Side-chain swaps in a minibinder for a dinitrogenase cofactor biosynthesis domain

The target is a dinitrogenase iron-molybdenum cofactor biosynthesis domain-containing protein, or possibly one domain of it. Its site spans helices, a strand and loops, mixing aromatic side chains with charged ones.

Target sequence: MRIAVASSDGKNVDLHFGKARSICIFDFDEEGNNKSFIEKRKVEFEPGQKHQWMKTLDVIQDCDIMICVQTGFKSKFGIEEAGIKLVEDEGPIDDVLNRYIEHYKFMKSPL

Starting binder, 90 residues: LSGLSDAEIKARAAREVRRIHARANRENRRLAGTDDDDARTAIYQRMKREFARAARRYGVEIFYDIQVVERDGGLLMFLVPFKIRVLRNQ

Predicted complex (target, then binder):
Amino acid sequence: MRIAVASSDGKNVDLHFGKARSICIFDFDEEGNNKSFIEKRKVEFEPGQKHQWMKTLDVIQDCDIMICVQTGFKSKFGIEEAGIKLVEDEGPIDDVLNRYIEHYKFMKSPL
Amino acid sequence: LSGLSDAEIKARAAREVRRIHARANRENRRLAGTDDDDARTAIYQRMKREFARAARRYGVEIFYDIQVVERDGGLLMFLVPFKIRVLRNQ
């Protein structure tokens, strides 16, 4: 599972989706229960252009989830229709990743 | 909340979650046929704030995923699935 987080400083999830020029990529190995940092990616937005979320989509096409501070409804719908889940959270990246992994495991558990 | 079992706390929280969600989708249906993303975003953010308030009120965590689908000419939100965990040692 590949997780993108919107981070300006590589330490905190601190960017709104529409301003996520810097994205950190992590892999989570479900079998080994391990997370590892992969790389930092940049998104080049063009001022005044529509559909800026499509530029973000191009950068994170290999990701399963993106975590950012906040999303708009249309952006969430468009990105998720392309197969990438948008999740809202903020704070230290390790805490954010751990909360999402707990959420993922709990939601997969039997009803 | 004093004297309630975990199961009764979950049931009360779940009823509130369903009420909040149903209200949000009624508001979304009124926007059918419009291209008002600001209004749709406001409904979405309000629903999330109301879930957070309900979680605090009942002493629970609310886990949910949102799926957005086109129905009846509008965009509706589905909670698929949601689960509730009672917070211990509160």
């Amino acid at each position: 599972m590949r997780i993108a987080v919107a981070s300006s400083d590589g330490k905190n999830v601190d960017l709104h989706f529409g301003k996520a020029r810097s994205i950190c990529i992590f892999d989570f190995d479900e079998e080994g229960n391990n997370k590892s940092f992969i790389e930092k990616r940049k998104v080049e937005f063009e001022p005044g252009q529509k559909h800026q979320w499509m530029k973000t989509l191009d950068v994170i096409q290999d990701c399963d989830i993106m975590i950012c501070v906040q999303t708009g409804f249309k952006s969430k719908f468009g990105i998720e229709e392309a197969g990438i889940k948008l999740v809202e959270d903020e704070g230290p990246i390790d805490d954010v990743l751990n909360r999402y992994i707990e959420h993922y495991k709990f939601m997969k558990s039997p009803l | 909340l004093s004297g309630l079992s975990d199961a009764e706390i979950k049931a009360r929280a779940a009823r509130e979650v369903r009420r909040i969600h149903a209200r949000a989708n009624r508001e979304n249906r009124r926007l059918a046929g419009t291209d008002d993303d600001d209004a749709r975003t406001a409904i979405y953010q309000r629903m999330k704030r109301e879930f957070a308030r309900a979680a605090r009120r009942y002493g629970v965590e609310i886990f949910y995923d949102i799926q957005v689908v086109e129905r009846d000419g509008g965009l509706l939100m589905f909670l698929v699935p949601f689960k509730i965990r009672v917070l211990r040692n509160q």

The structures and binding effects described here all come from computation, not measurement. Each round makes one or more swaps in the template, the best design so far, and is judged against it.

Round 1. What does R29→E, in the binder's first helix, do? Result: Predicted affinity holds about level. Neither side chain keeps in contact with the target, which probably explains why reversing the charge matters so little. The template keeps R29.

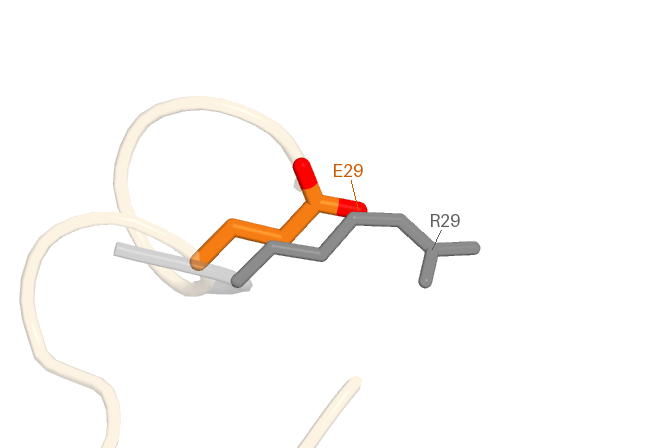
R29→E with the old side chain gray and the new one orange; target residues, blue in close-ups, are too distant to appear here. Dashes in these pictures mark polar contacts in a single prediction; the text goes by what most predictions agree on, which may be fewer bonds.

Round 2. How does the binder fare with D37→S/D65→S, in helix 2 and strand 1? Result: The modelled interface deteriorates sharply, and the swaps are dropped. In the template, D37 rests against target K74 and hydrogen-bonds to its backbone, while D65 forms a salt bridge with target K85 and a hydrogen bond with target H103. Serine is shorter and uncharged, so it may sustain neither arrangement, but the variant cannot be placed reliably and the two effects cannot be separated.

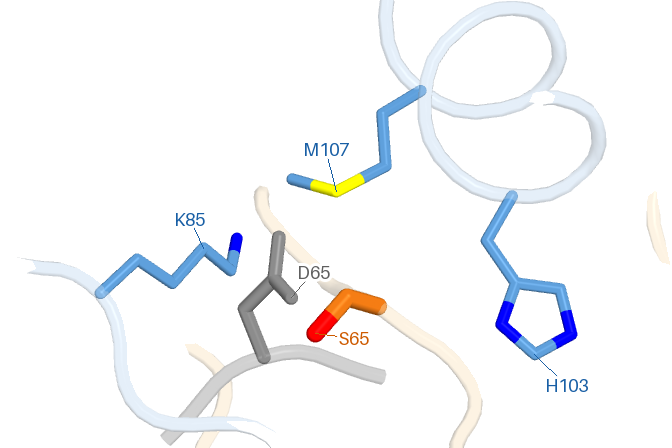
D65→S beside target K85, H103 and M107.

Round 3. What about D37→E alone? Result: Predicted affinity falls, so D37 stays. Glutamate keeps the charge and adds a methylene group, yet the binder's placement becomes uncertain. The hydrogen bond to the backbone of target K74 may depend on aspartate's exact reach.

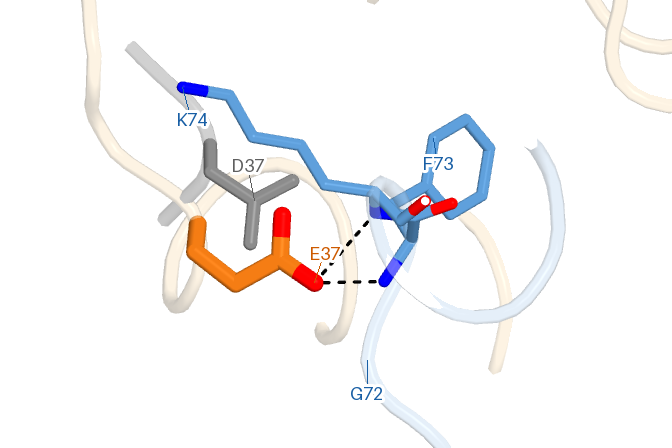
D37→E near target G72, F73 and K74.

Round 4. What follows from E61→Q/M77→L, in strands 1 and 2? Result: The prediction is essentially a tie, and the template stands. Binder L77 lies against target F73 as the methionine did, suggesting that either hydrophobic side chain serves. Binder Q61 only grazes target E102, where the glutamate had no lasting contact. Elsewhere, binder I66 and V68 engage target K76, while P81 loses target M107.

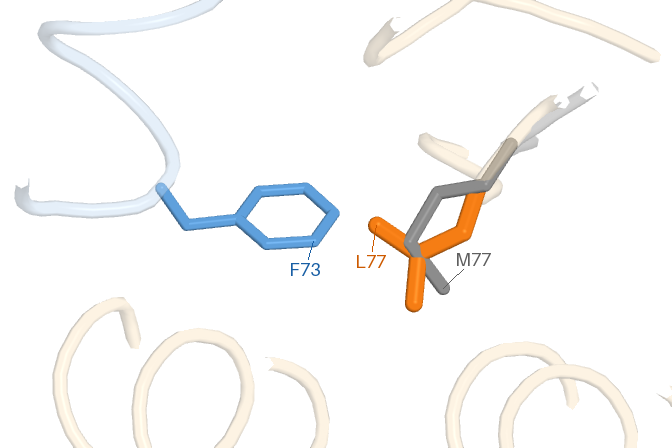
M77→L next to target F73.

Round 5. How does D37→I/K83→I, in helix 2 and strand 2, compare? Result: It comes out far behind in the prediction and is discarded. The template's K83 hydrogen-bonds to target S109 and the backbone of F106, and lies along target F106, M107 and L111. An isoleucine side chain can supply neither those bonds nor the one from binder D37 to target K74. With no dependable structure for the variant, either swap could be responsible.

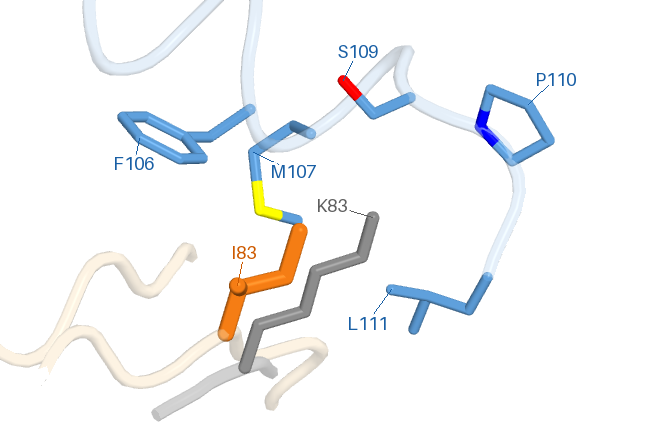
K83→I among target F106, M107, S109, P110 and L111.

Round 6. What happens with R30→A/F78→M, in helix 1 and strand 2? Result: There is a large predicted loss, and the template is unchanged. Neither original residue touches the target steadily, and the variant's binding position is unresolved, so contacts offer no explanation. An effect on the binder's own fold is possible.

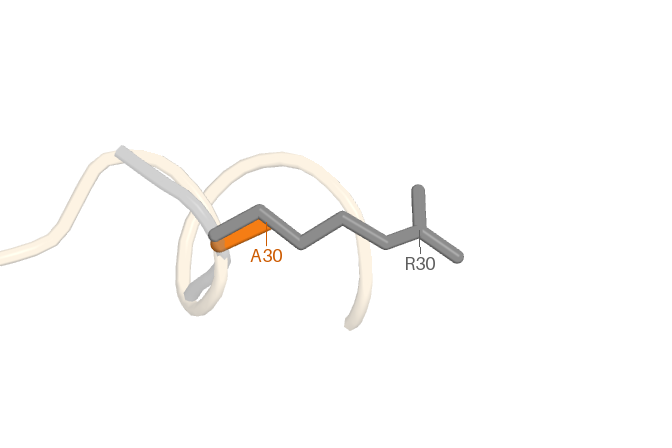
R30→A, with the variant laid onto the template's pose and no target residue near enough to draw.

Round 7. What does F78→M/P81→T, both in strand 2, do? Result: The modelled interface improves, and this becomes the template. Binder T81 meets target M107 as proline did, and M78 has no steady target partner. Binder I66 gains a backbone hydrogen bond to target K76, V68 also reaches K76, and R85 settles against target F106. Replacing proline may let the strand pair more regularly, though neither swap is isolated. Since M78 is tolerated here, R30→A looks the likelier cause of the predicted loss in round 6.

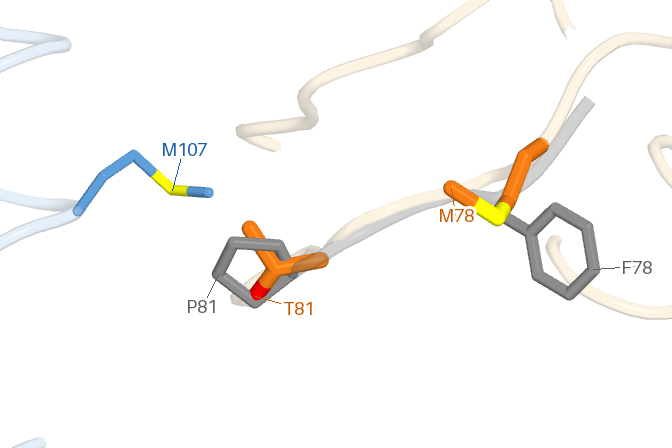
F78→M/P81→T with target M107.

Round 8. What comes of T81→F in the new template? Result: Predicted affinity falls steeply, so T81 stays. Phenylalanine still touches target M107, but binder F63 loses its own contact with M107, and R85 loses target F106. The bulky ring probably crowds a patch that accommodates proline or threonine.

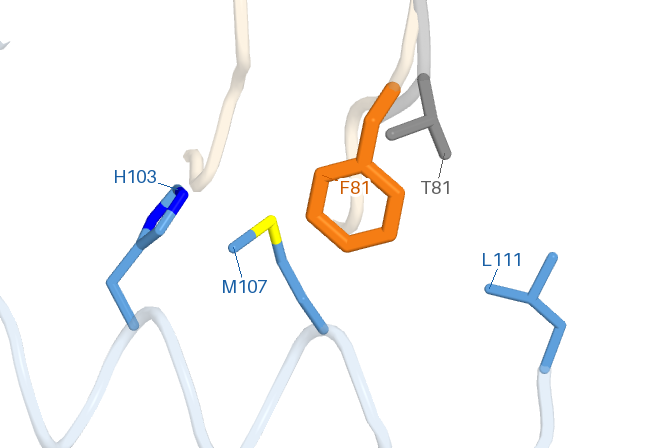
T81→F beside target H103, M107 and L111.

Round 9. How does F63→A/K83→E, in strands 1 and 2, turn out? Result: The pair is expected to reduce affinity greatly and is not kept. In the template, F63 nestles against target H103, F106 and M107, while K83 hydrogen-bonds to the target backbone at F106, M107 and S109. Alanine removes the ring, and glutamate cannot donate hydrogen bonds to backbone carbonyls. Both are plausible causes, but the variant yields no trustworthy complex to inspect.

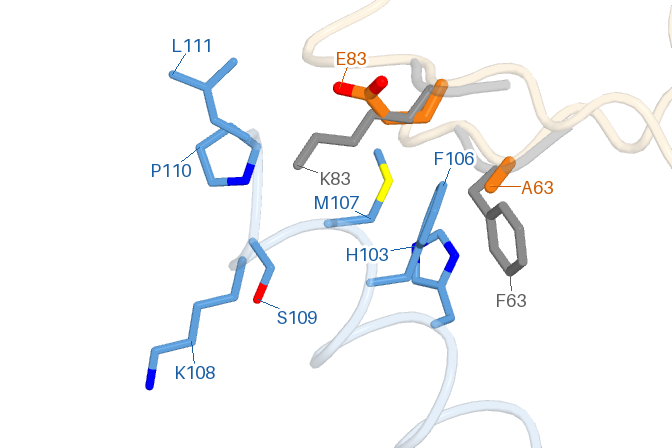
F63→A/K83→E with target H103 and the stretch from F106 to L111.

Round 10. What is the effect of I66→Y, in strand 1? Result: The modelled interface is about as good as before, and I66 remains. Tyrosine leans on target K76, whereas isoleucine engaged it through a backbone hydrogen bond. One interaction seems to be traded for another of similar worth.

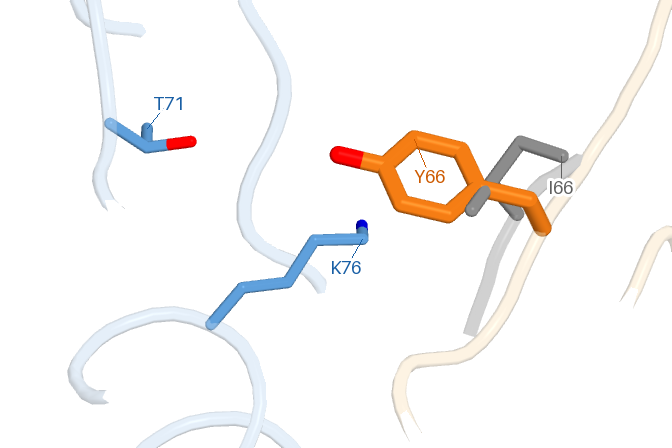
I66→Y near target T71 and K76.

Round 11. Where does Q45→R/K83→L, in helix 2 and strand 2, leave the design? Result: It draws roughly level in the prediction and is not adopted. Binder R45 replaces a hydrogen bond to target E88 with a salt bridge and bonds to the backbone of target T71. Binder L83 loses lysine's hydrogen bonds but retains the packing against target F106, M107 and L111. These changes may offset each other, or both may be minor. Meanwhile binder L76 takes over from L75 and M77 at the target's F73 and F77 patch.

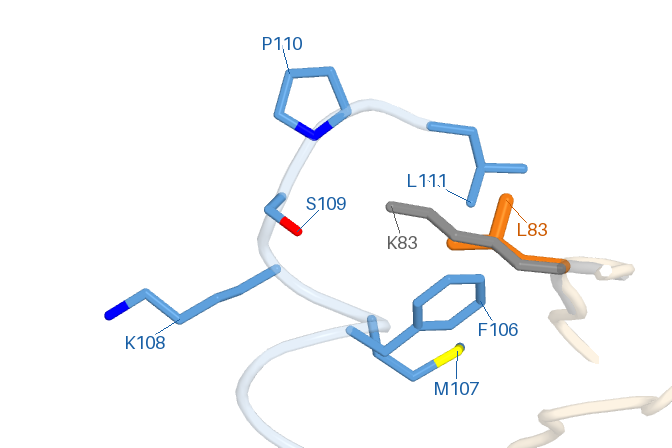
K83→L along target residues F106 to L111.

Round 12. What does V68→A, in strand 1, do? Result: Predicted affinity rises, and A68 joins the template. Alanine keeps valine's contacts with target F73, K76 and F77 and adds a backbone hydrogen bond to target E80, probably because the smaller side chain lets the strand approach more closely. Strand 2 also changes its contacts: binder L75 and M77 let go, L76 meets target F73 and F77, and M78 meets F73. A similar rearrangement brought no net predicted gain in round 11, so it may not suffice alone.

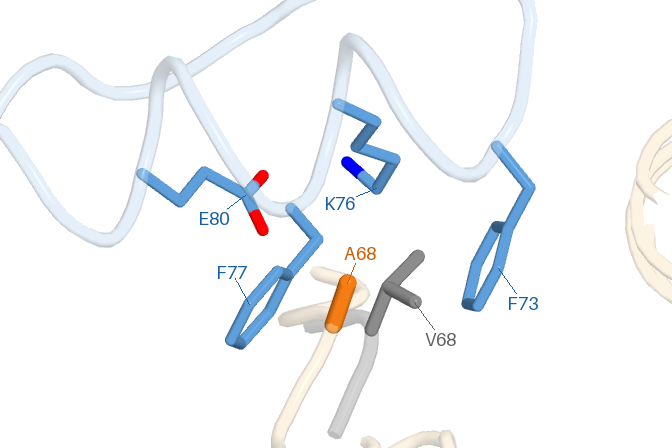
V68→A facing target F73, K76, F77 and E80.

Round 13. How does Y44→Q, in helix 2, compare? Result: Little changes in predicted affinity, and the template retains Y44. Glutamine preserves the contacts with target F73 and K76 while giving up the one with E88. An aromatic ring is apparently not essential here.

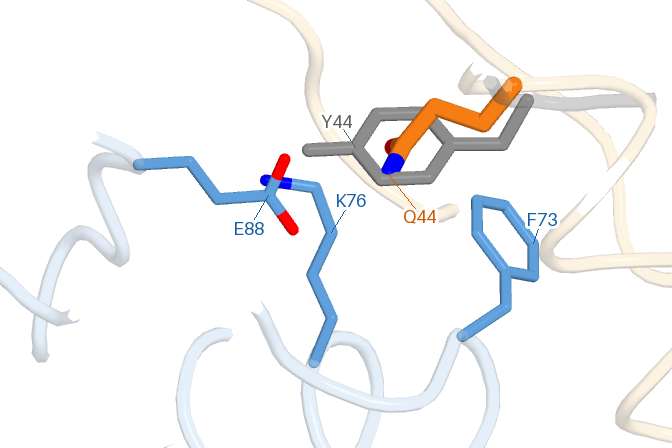
Y44→Q with target F73, K76 and E88.

Round 14. And Y44→D at the same position? Result: The modelled interface deteriorates badly, and the swap is set aside. Aspartate forms a salt bridge with target K76, but loses tyrosine's packing and brings a negative charge close to target E88. The hydrogen bonds from binder T41 to the target F73 backbone and from Q45 to target E88 also vanish. Since neutral glutamine is tolerated, repulsion and short reach probably outweigh the new salt bridge.

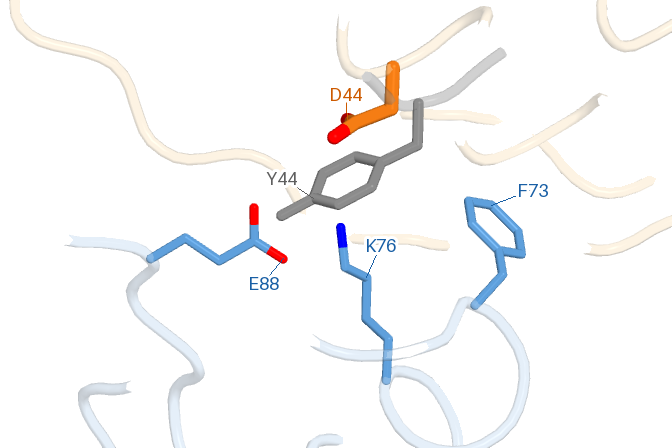
Y44→D with target F73, K76 and E88.

Round 15. What follows from Q67→E, in strand 1? Result: There is no clear predicted gain or loss, so Q67 stays. Both side chains merely brush target E80, perhaps too lightly for the added negative charge to matter.

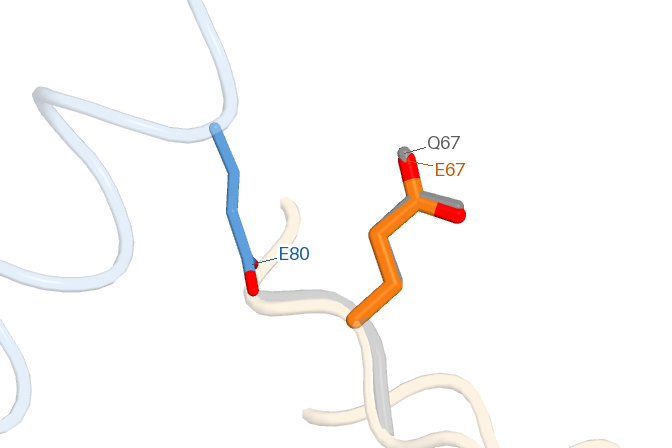
Q67→E next to target E80.

Round 16. How does the binder fare with D37→N/F82→L, in helix 2 and strand 2? Result: It comes out behind in the prediction, and neither swap is kept. Binder N37 retains the packing and backbone hydrogen bond with target K74, and L82, like the phenylalanine, only skims target M107. Binder T41 even gains a contact with target G72, and E61 no longer sits near the like charge of target E102. The contacts do not explain the result; aspartate's charge may matter, or F82 may support the binder's fold.

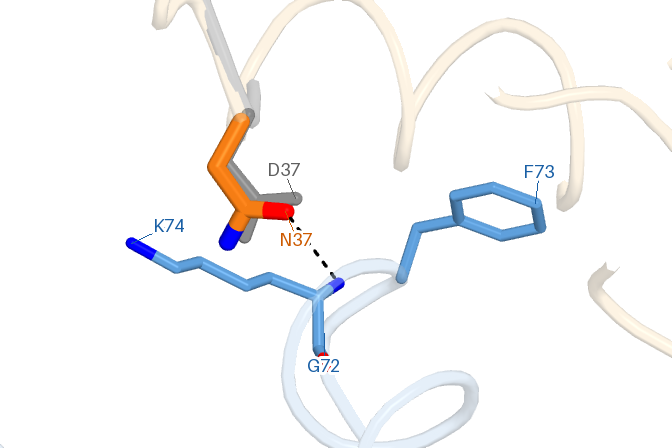
D37→N near target G72, F73 and K74.

Round 17. What happens with Y44→W, in helix 2? Result: The swap is expected to enhance affinity and enters the template. Tryptophan keeps tyrosine's contacts with target F73, K76 and E88 and extends to target T71 and L86. Its broad, uncharged ring system probably covers surface that tyrosine and glutamine leave open, without aspartate's repulsion.

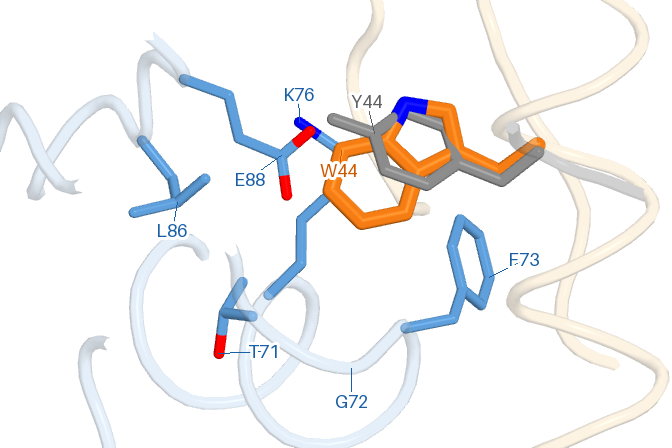
Y44→W among target T71, F73, K76, L86 and E88.

Round 18. With W44 in place, what does A68→V do? Result: Predicted affinity falls a long way, so A68 stays. Valine still touches target F73, K76 and F77, but the backbone hydrogen bond to target E80 disappears, and binder L75 and M77 replace L76 against F73. Binder W44 gains a hydrogen bond to target E88 yet loses target T71 and L86. In keeping with round 12, the branched side chain seems to hold the strand away, here also disturbing the tryptophan's fit.

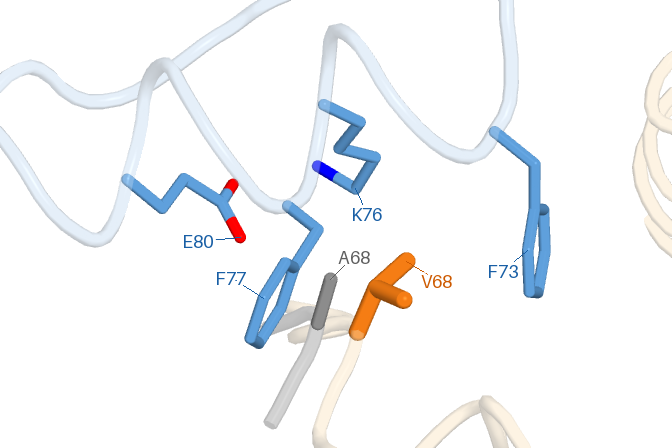
A68→V facing target F73, K76, F77 and E80.

The best design is the template from round 17. It carries Y44→W/V68→A/F78→M/P81→T and comes out far ahead of the start in the prediction, with a confidently modelled interface.

Final sequence: LSGLSDAEIKARAAREVRRIHARANRENRRLAGTDDDDARTAIWQRMKREFARAARRYGVEIFYDIQAVERDGGLLMMLVTFKIRVLRNQ

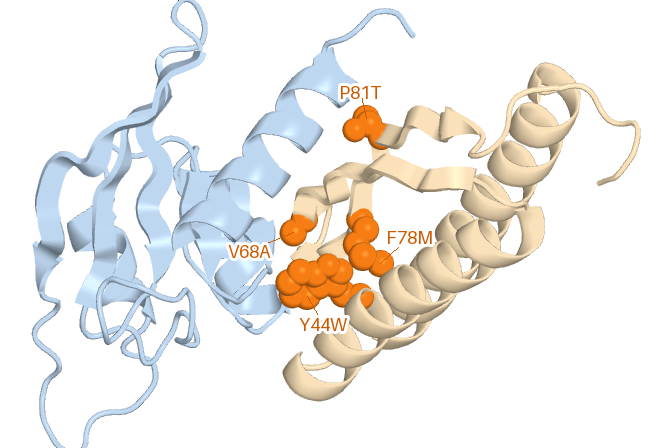
The final complex, with the target pale blue, the binder pale orange and side chains that differ from the start as orange spheres.

The predictions favor a binder that covers target F73, K76 and F77 with carefully sized side chains: a broad tryptophan at binder position 44, a small alanine at 68 whose backbone can reach target E80, and hydrophobic L76 and M78 alongside. At binder position 37 they favor aspartate against the target backbone around K74; even glutamate brings a predicted loss. Binder Q45 and K48 pair with target E88, and D65 with target K85 and H103, though none is tested alone.

Around target F106 and M107, the favored design uses an aromatic F63, a long K83 that both packs and donates hydrogen bonds, and a compact residue at 81. Leucine at 83 is tolerated when paired with R45. The predictions argue against aspartate at 44, valine at 68 and phenylalanine at 81, and suggest caution with binder R30, even though it has no steady contact with the target.